The target is a HIT family protein from Euryarchaeota.

Target sequence: MSCIFCRIVDGDLPSRTVYESSEALAFLDANPLTKGHTLVVPKDHYETVGDLPPEAAGAVFEAVSAVTPRVEAAVDADATTVAVNNGEAAGQEVPHTHVHVVPRFEGDGNGPIHRLFSARPSLSDAELDDIAAAIRDVEV

Starting nanobody, numbered sequentially along the chain: QVQLVESGGGLVQPGGRLRLSCAASGFTHPILLMQWYRQSPGTERELVAAIILLLDMTDYGDSVKGRFTISRDNAKTTVYLEMNSLKPEDTATYYCSALAYDTDYWGRGTQVTVSS

Computed backbone of the complex, before any changes:
Amino acid sequence: MSCIFCRIVDGDLPSRTVYESSEALAFLDANPLTKGHTLVVPKDHYETVGDLPPEAAGAVFEAVSAVTPRVEAAVDADATTVAVNNGEAAGQEVPHTHVHVVPRFEGDGNGPIHRLFSARPSLSDAELDDIAAAIRDVEV
Amino acid sequence: QVQLVESGGGLVQPGGRLRLSCAASGFTHPILLMQWYRQSPGTERELVAAIILLLDMTDYGDSVKGRFTISRDNAKTTVYLEMNSLKPEDTATYYCSALAYDTDYWGRGTQVTVSS
């Protein structure tokens, strides 16, 4: 198995790094959705968010927290969208967990997460209660 | 089927130039990285140049910096290696590779011979 982010973390490939800790690395996306679009990854190889052990999950989100105000200040962004495409069916193209930090600007014409989905389910209260119970009862 | 086809190799005199091409086809995932490697008989493969499509960056082996340039077409399906100021030590089989998703793919190679 080959992973481009692991090669970047190991120093085998260059990147435009903007943050580094012992467990996380952040670098610019070269095909940005907006100016300043940044990726945050765990240094160890975990394919999806659910694969992250607690320490790595904490380190990744600590890096996200540190990076967002810096990115916003550097490009004069009004906000950021923070998102993960988690799993191939959700559009994950590199099988190594990565968090997108995408600068947002007033009037940029882009929508919130709600705009990603065109159809919404119609669920009763009983169906919602059943789903919540099912989620709680999954053994992982 | 995924294919990487190298072309442009040949015999050239020292100080000469060549342009290698690598045409990629059949990929179902975006190509993230394309590289050129070379190998002489009895040696391990050596990285020559990389173009990191995901990051729009290039990298070069120390022995070719300043002499070789990697580039790509607009469709990102063909990658080129422009080789200038060629030396006898550049003689090798040159291989194209591509990384998509979690798999490295390899071409069959093209021979470059630098000799008087």
């Amino acid at each position: 198995m080959s992973c481009i982010f692991c090669r970047i973390v190991d120093g085998d490939l260059p990147s435009r790094t903007v943050y580094e800790s012992s467990e996380a690395l952040a670098f610019l996306d070269a095909n940005p959705l907006t100016k300043g679009h940044t990726l945050v990854v765990p240094k160890d190889h975990y394919e999806t968010v659910g694969d992250l052990p607690p320490e790595a999950a904490g380190a990744v989100f600590e890096a996200v927290s540190a990076v967002t105000p810096r990115v916003e200040a550097a490009v004069d962004a009004d906000a950021t969208t923070v998102a993960v495409n988690n799993g191939e069916a959700a559009g994950q193209e590199v099988p190594h967990t990565h968090v997108h930090v995408v600068p947002r600007f007033e009037g940029d014409g882009n929508g919130p997460i709600h705009r990603l989905f065109s159809a919404r389910p119609s669920l009763s209260d009983a169906e919602l209660d059943d789903i919540a119970a099912a989620i709680r009862d999954v053994e992982v | 089927q995924v294919q990487l086809v190298e072309s442009g190799g040949g015999l050239v005199q020292p100080g000469g130039r060549l342009r290698l091409s690598c045409a990629a086809s059949g990929f179902t995932h975006p190509i993230l990285l394309m590289q050129w490697y070379r190998q002489s008989p009895g040696t391990e493969r050596e990285l020559v140049a990389a173009i990191i499509l995901l990051l729009d960056m290039t990298d070069y082996g120390d022995s070719v910096k300043g002499r070789f340039t990697i580039s790509r077409d607009n469709a990102k399906t063909t990658v080129y290696l422009e080789m200038n100021s060629l030396k006898p030590e550049d003689t090798a089989t040159y291989y194209c590779s591509a990384l998509a998703y979690d798999t490295d793919y390899w071409g069959r190679g093209t021979q470059v011979t630098v000799s008087s």

All structures and binding outcomes here are computed, and none has been measured.

L55→V + D104→Y gives a better predicted binder than the starting design and becomes the running best. In CDR2, valine keeps leucine's packing on target F27 and its backbone hydrogen bond to target R16, while giving up target I8 and S15. In CDR3, tyrosine trades aspartate's salt bridge with target R7 for a hydrogen bond, bonds to the backbone of target S2 and packs on target M1. Binder L99 loses target S2. The ring's added coverage may help, though neither mutation is tested alone.

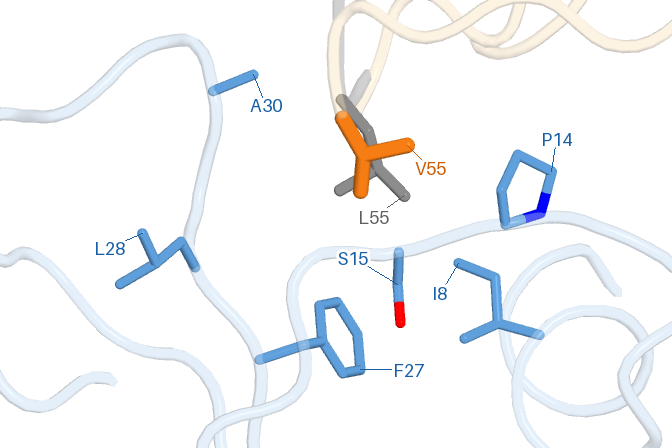
L55→V near target I8, S15 and F27, with the old side chain gray, the new one orange and target residues blue. The close-ups each come from a single predicted structure, whose polar contacts are dashed; some don't hold up in repeat predictions, and the text doesn't count them.

L54→Q + Y104→E is a far poorer predicted binder than the running best. Leucine packs on target I4 and F5, whereas polar glutamine retains F5 and the backbone hydrogen bond to target A30 but loses I4. Glutamate forms a salt bridge with target R7 and abandons target M1 and S2, although binder L99 regains S2. The charge pair apparently cannot replace the lost packing.

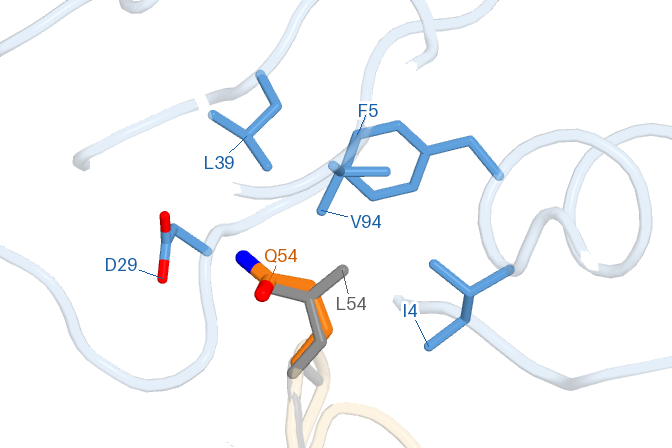
L54→Q beside target I4, F5 and V94.

With Y101→N + D102→E, the nanobody is much less likely to bind, by the model, and has no reliable docked position. In the running best, binder Y101 lies against target E88, E93 and P95, while binder D102 only grazes P95. Asparagine probably cannot cover that surface, and a longer acid may sit badly near the target's glutamates.

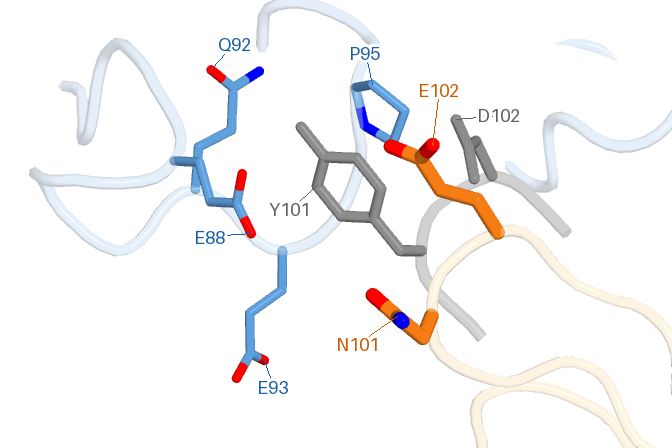
Y101→N + D102→E with target E88, E93 and P95.

L32→A + I52→L also yields a far poorer predicted binder, which the model cannot place with confidence. Binder L32, in CDR1, rests on target I4 and V94, and binder I52, in CDR2, on target I4, L13 and P14. Alanine removes most of one side chain and leucine moves the branch point of the other, plausibly disturbing the fit around I4 from both sides.

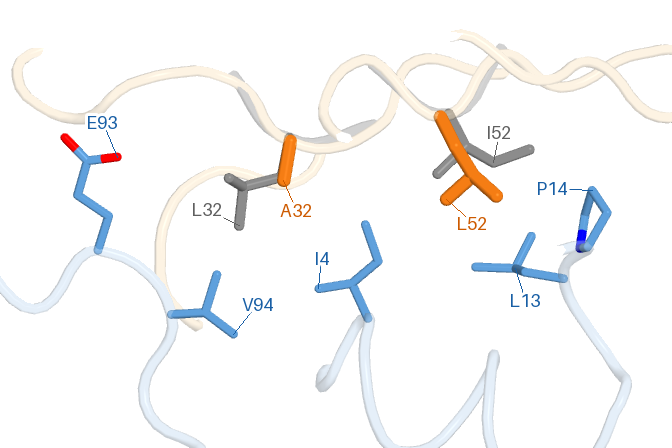
L32→A + I52→L among target I4, L13, P14 and V94.

The model finds Y101→H + D102→P much less likely to bind, and the arrangement of the complex is uncertain. Histidine offers target E88, E93 and P95 a smaller ring than tyrosine. Proline replaces a marginal contact residue but restricts the backbone, so it could reshape CDR3.

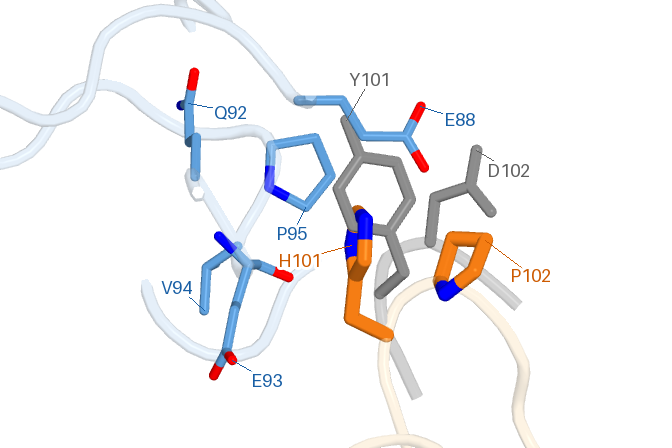
Y101→H + D102→P near target E88, E93 and P95.

L32→N + I52→E makes a poorer predicted binder. Asparagine merely brushes target I4, E93 and V94, where leucine packs on I4 and V94. Glutamate keeps isoleucine's contacts with target L13 and P14 but loses I4. These largely nonpolar surfaces probably offer the polar groups little in return for shedding water.

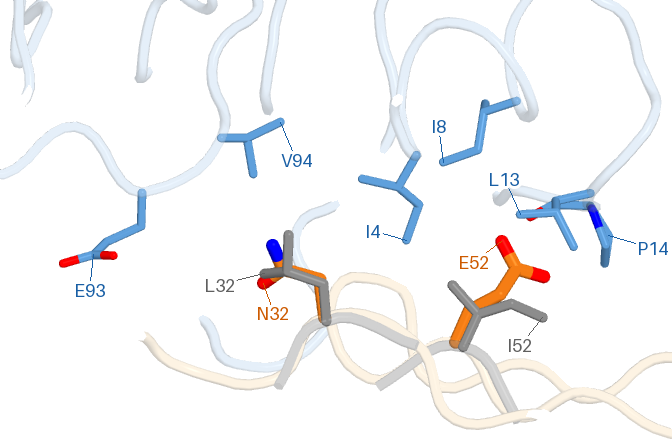
L32→N + I52→E with target I4, L13, P14, E93 and V94.

L54→F + Y101→M leaves the nanobody far less likely to bind, by the model, with no trustworthy binding mode. Phenylalanine may be too bulky for leucine's place against target I4 and F5, while flexible methionine lacks the flat face that tyrosine presents to target E88, E93 and P95. Either could be responsible.

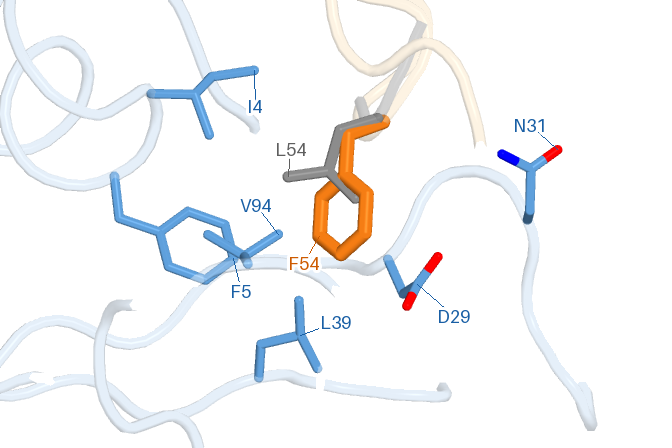
L54→F near target I4, F5, L39 and V94.

V55→I + Y104→R is a much poorer predicted binder, again without a dependable placement. Isoleucine adds a carbon beside target F27, but the starting design accommodates leucine there, so size alone is an unlikely cause. Arginine replaces the ring on target M1 and may be repelled by target R7.

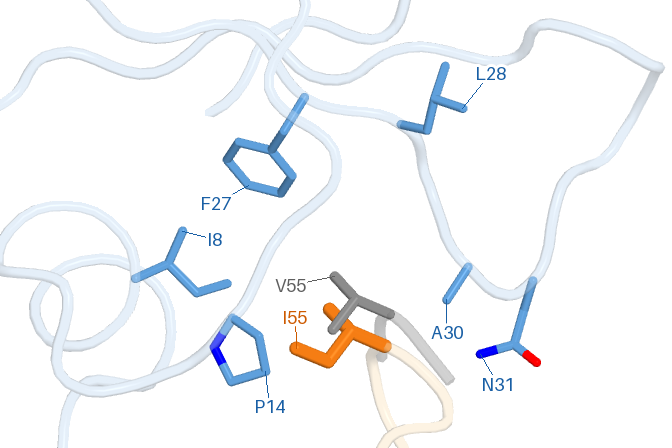
V55→I beside target I8, P14 and F27.

L32→F + I52→V is more likely to bind, by the model, and takes over as the running best. Phenylalanine keeps target V94 and exchanges target I4 for E93, while valine preserves isoleucine's packing on target I4, L13 and P14. Both positions stay hydrophobic, and the larger ring and smaller branched side chain may together fit this surface more comfortably.

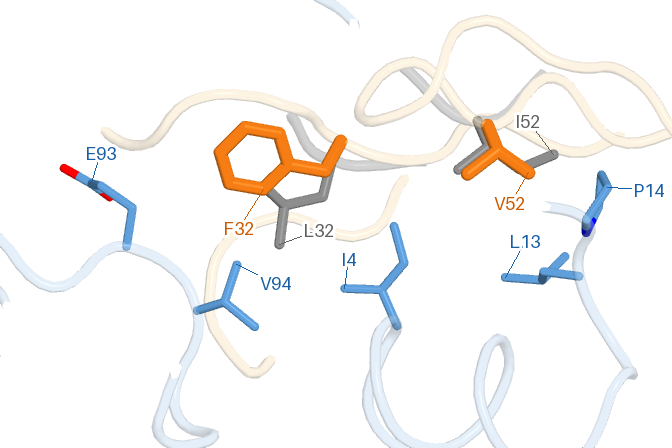
L32→F + I52→V with target I4, L13, P14, E93 and V94.

D56→E + Y104→H produces a far poorer predicted binder whose position on the target is unresolved. Binder D56 makes only glancing contact with target R16 and A30, so its contacts say little about lengthening it. Histidine may be too short to reproduce tyrosine's packing on target M1 and hydrogen bonds to target S2 and R7.

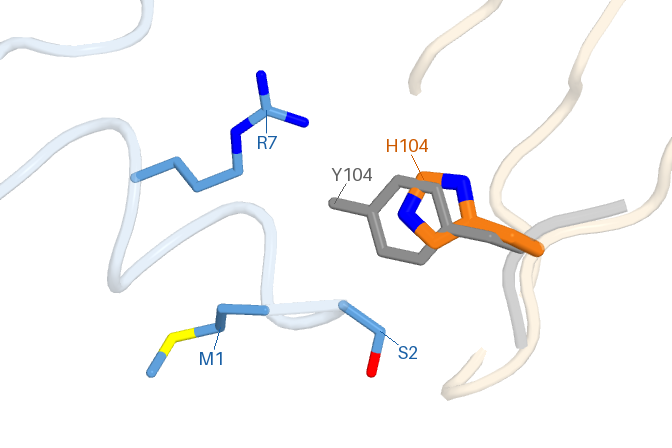
Y104→H near target M1, S2 and R7.

D59→H + L99→F is a better predicted binder, and both mutations are carried forward. Histidine packs on target P14 as aspartate does, without the negative charge. Phenylalanine keeps leucine's contact with target I4 and extends to target C3. Binder D102 now packs on target P95, and framework W106 of the binder on target M1. Fuller coverage of the target's N-terminal segment is a plausible reason, though position 59 may contribute.

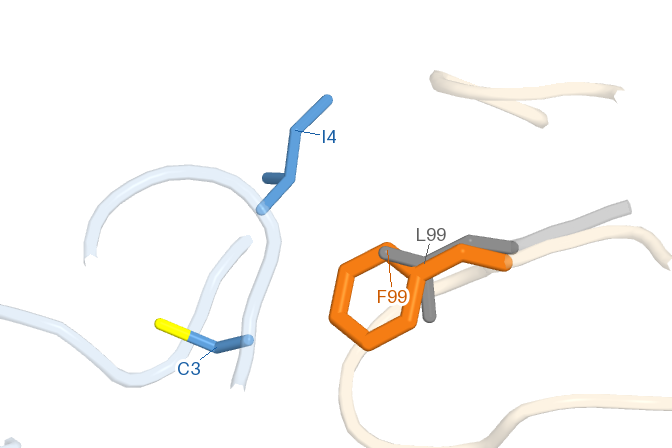
L99→F beside target C3 and I4.

H29→R + D56→G is about as likely to bind as the running best, by the model, and is not kept. In CDR1, arginine turns histidine's hydrogen bonds with target E88 and E93 into salt bridges, whose benefit may be offset by the cost of removing water from the charges. Glycine, like aspartate, scarcely meets target R16 and A30.

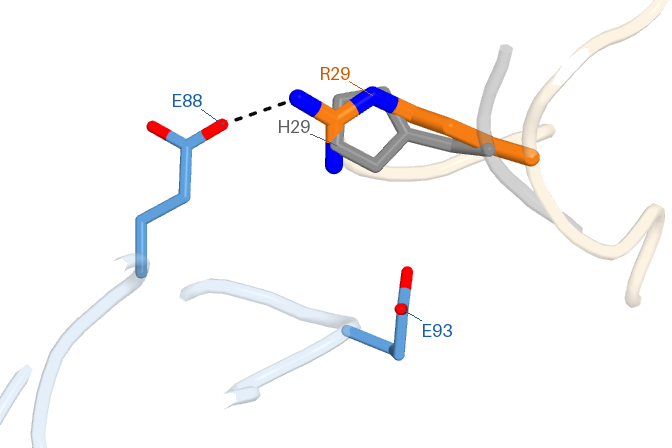
H29→R with target E88 and E93.

F32→L + Y101→A gives a poorer predicted binder. Leucine returns to target I4 and loses phenylalanine's packing on target E93 and V94. Alanine only skims target E93, V94 and P95, in place of tyrosine's broad contact with E88, E93 and P95. Removing both rings probably leaves this target loop too thinly covered.

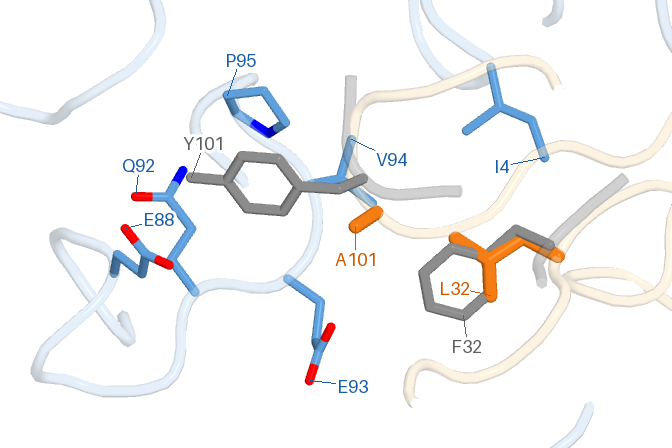
F32→L + Y101→A near target I4, E88, E93, V94 and P95.

By the model, H29→K + V55→N is far less likely to bind, and no convincing complex emerges. Lysine could in principle pair with target E88 and E93, as arginine does. Asparagine brings a polar amide to where valine packs on target S15 and F27, which looks the likelier problem, although the effects are not separated.

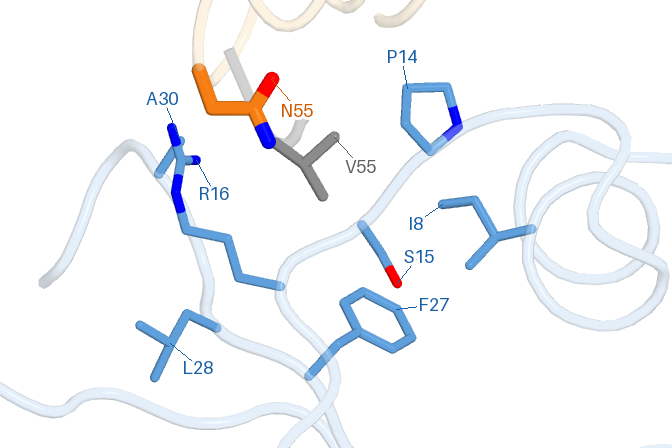
V55→N, overlaid on the earlier design's pose, near target S15, R16 and F27.

Y101→M + D102→F is a much poorer predicted binder. Methionine makes no consistent contact with the target. Phenylalanine expands aspartate's contact with target P95 to include target E88, Q92 and E93, much of tyrosine's former surface. However, binder H29 loses its hydrogen bond to E93 and binder F99 loses target C3, suggesting that shifting the ring by one position unsettles its neighbors.

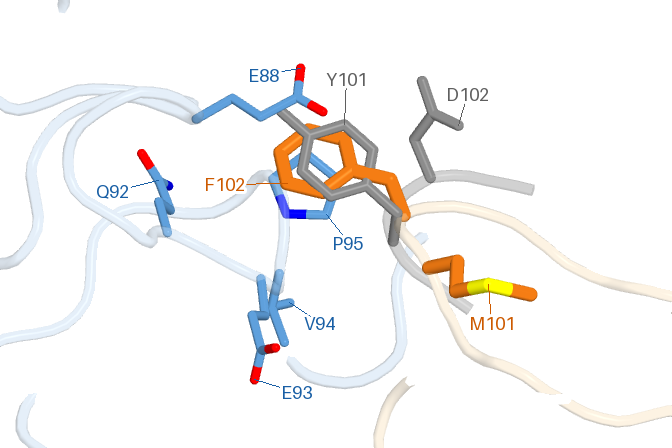
Y101→M + D102→F with target E88, Q92, E93 and P95.

H29→R + A100→S is neither a better nor a poorer predicted binder to any clear degree, so the running best stands. Arginine again replaces the hydrogen bonds to target E88 and E93 with salt bridges, with no evident gain. Neither alanine nor serine at binder position 100 touches the target consistently.

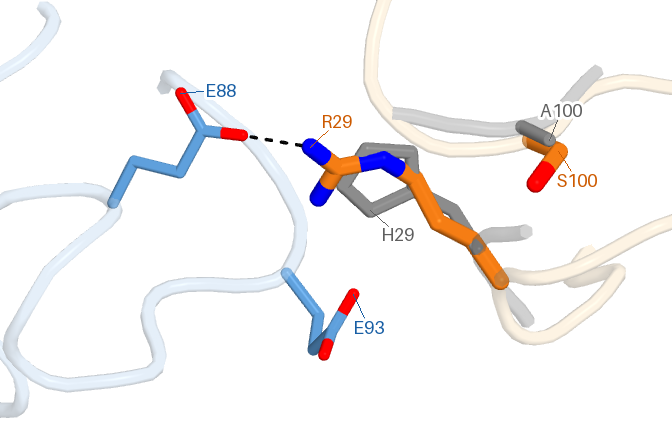
H29→R + A100→S near target E88 and E93.

D56→E + Y104→W is far less likely to bind, by the model, and cannot be docked reliably. Tryptophan is bulkier than tyrosine, which packs on target M1 and S2, and lacks its hydroxyl for hydrogen bonding near target S2 and R7. Both mutants carrying D56→E fare badly and both also replace Y104, so harm from the glutamate cannot be excluded.

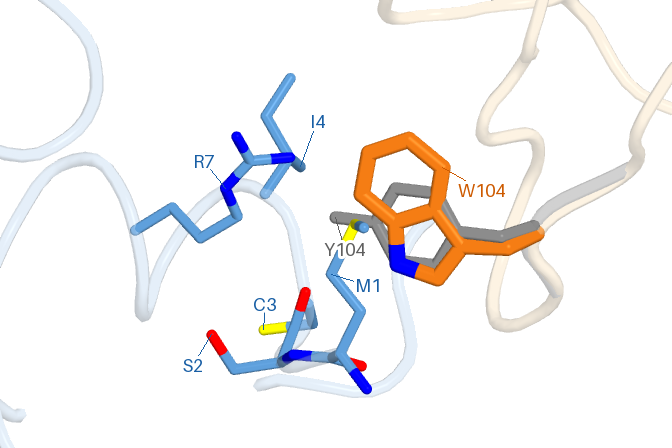
Y104→W, overlaid on the earlier design's pose, near target M1, S2 and R7.

The best design overall carries L32→F + I52→V + L55→V + D59→H + L99→F + D104→Y. It is a far better predicted binder than the starting nanobody, and its interface is modelled with confidence.

Final sequence: QVQLVESGGGLVQPGGRLRLSCAASGFTHPIFLMQWYRQSPGTERELVAAIVLLVDMTHYGDSVKGRFTISRDNAKTTVYLEMNSLKPEDTATYYCSAFAYDTYYWGRGTQVTVSS

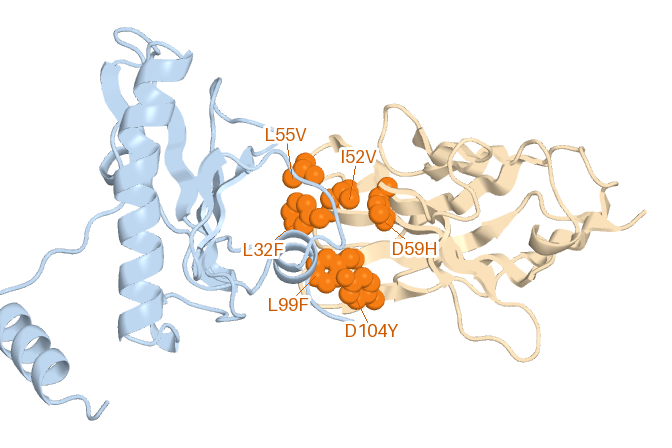
The final complex, with the target pale blue, the binder pale orange and side chains that differ from the start as orange spheres.

The predictions favor closely fitted hydrophobic side chains across this site, with the caveat that every mutant changes two positions. Binder V52, L54 and F99 cover target I4 and neighboring C3, F5, L13 and P14. Binder V55 lies on target F27, L33 on target L13, and M57 and H59 on target P14, while the backbone at binder positions 54 and 55 bonds to target A30 and R16. Aromatic rings are favored at binder positions 32 and 101, against the target loop from E88 to P95, with histidine or arginine at 29 engaging its glutamates. Tyrosine at binder position 104 combines packing on target M1 with hydrogen bonds to target S2 and R7.

The predictions argue against polar residues at binder positions 32, 52, 54 and 55, and against trading packing for a salt bridge. Hydrophobicity alone is not enough, since mutants with L52, F54 or I55 also fare badly. Every mutant that replaces binder Y101 or Y104 is a poorer predicted binder, so both tyrosines are best retained.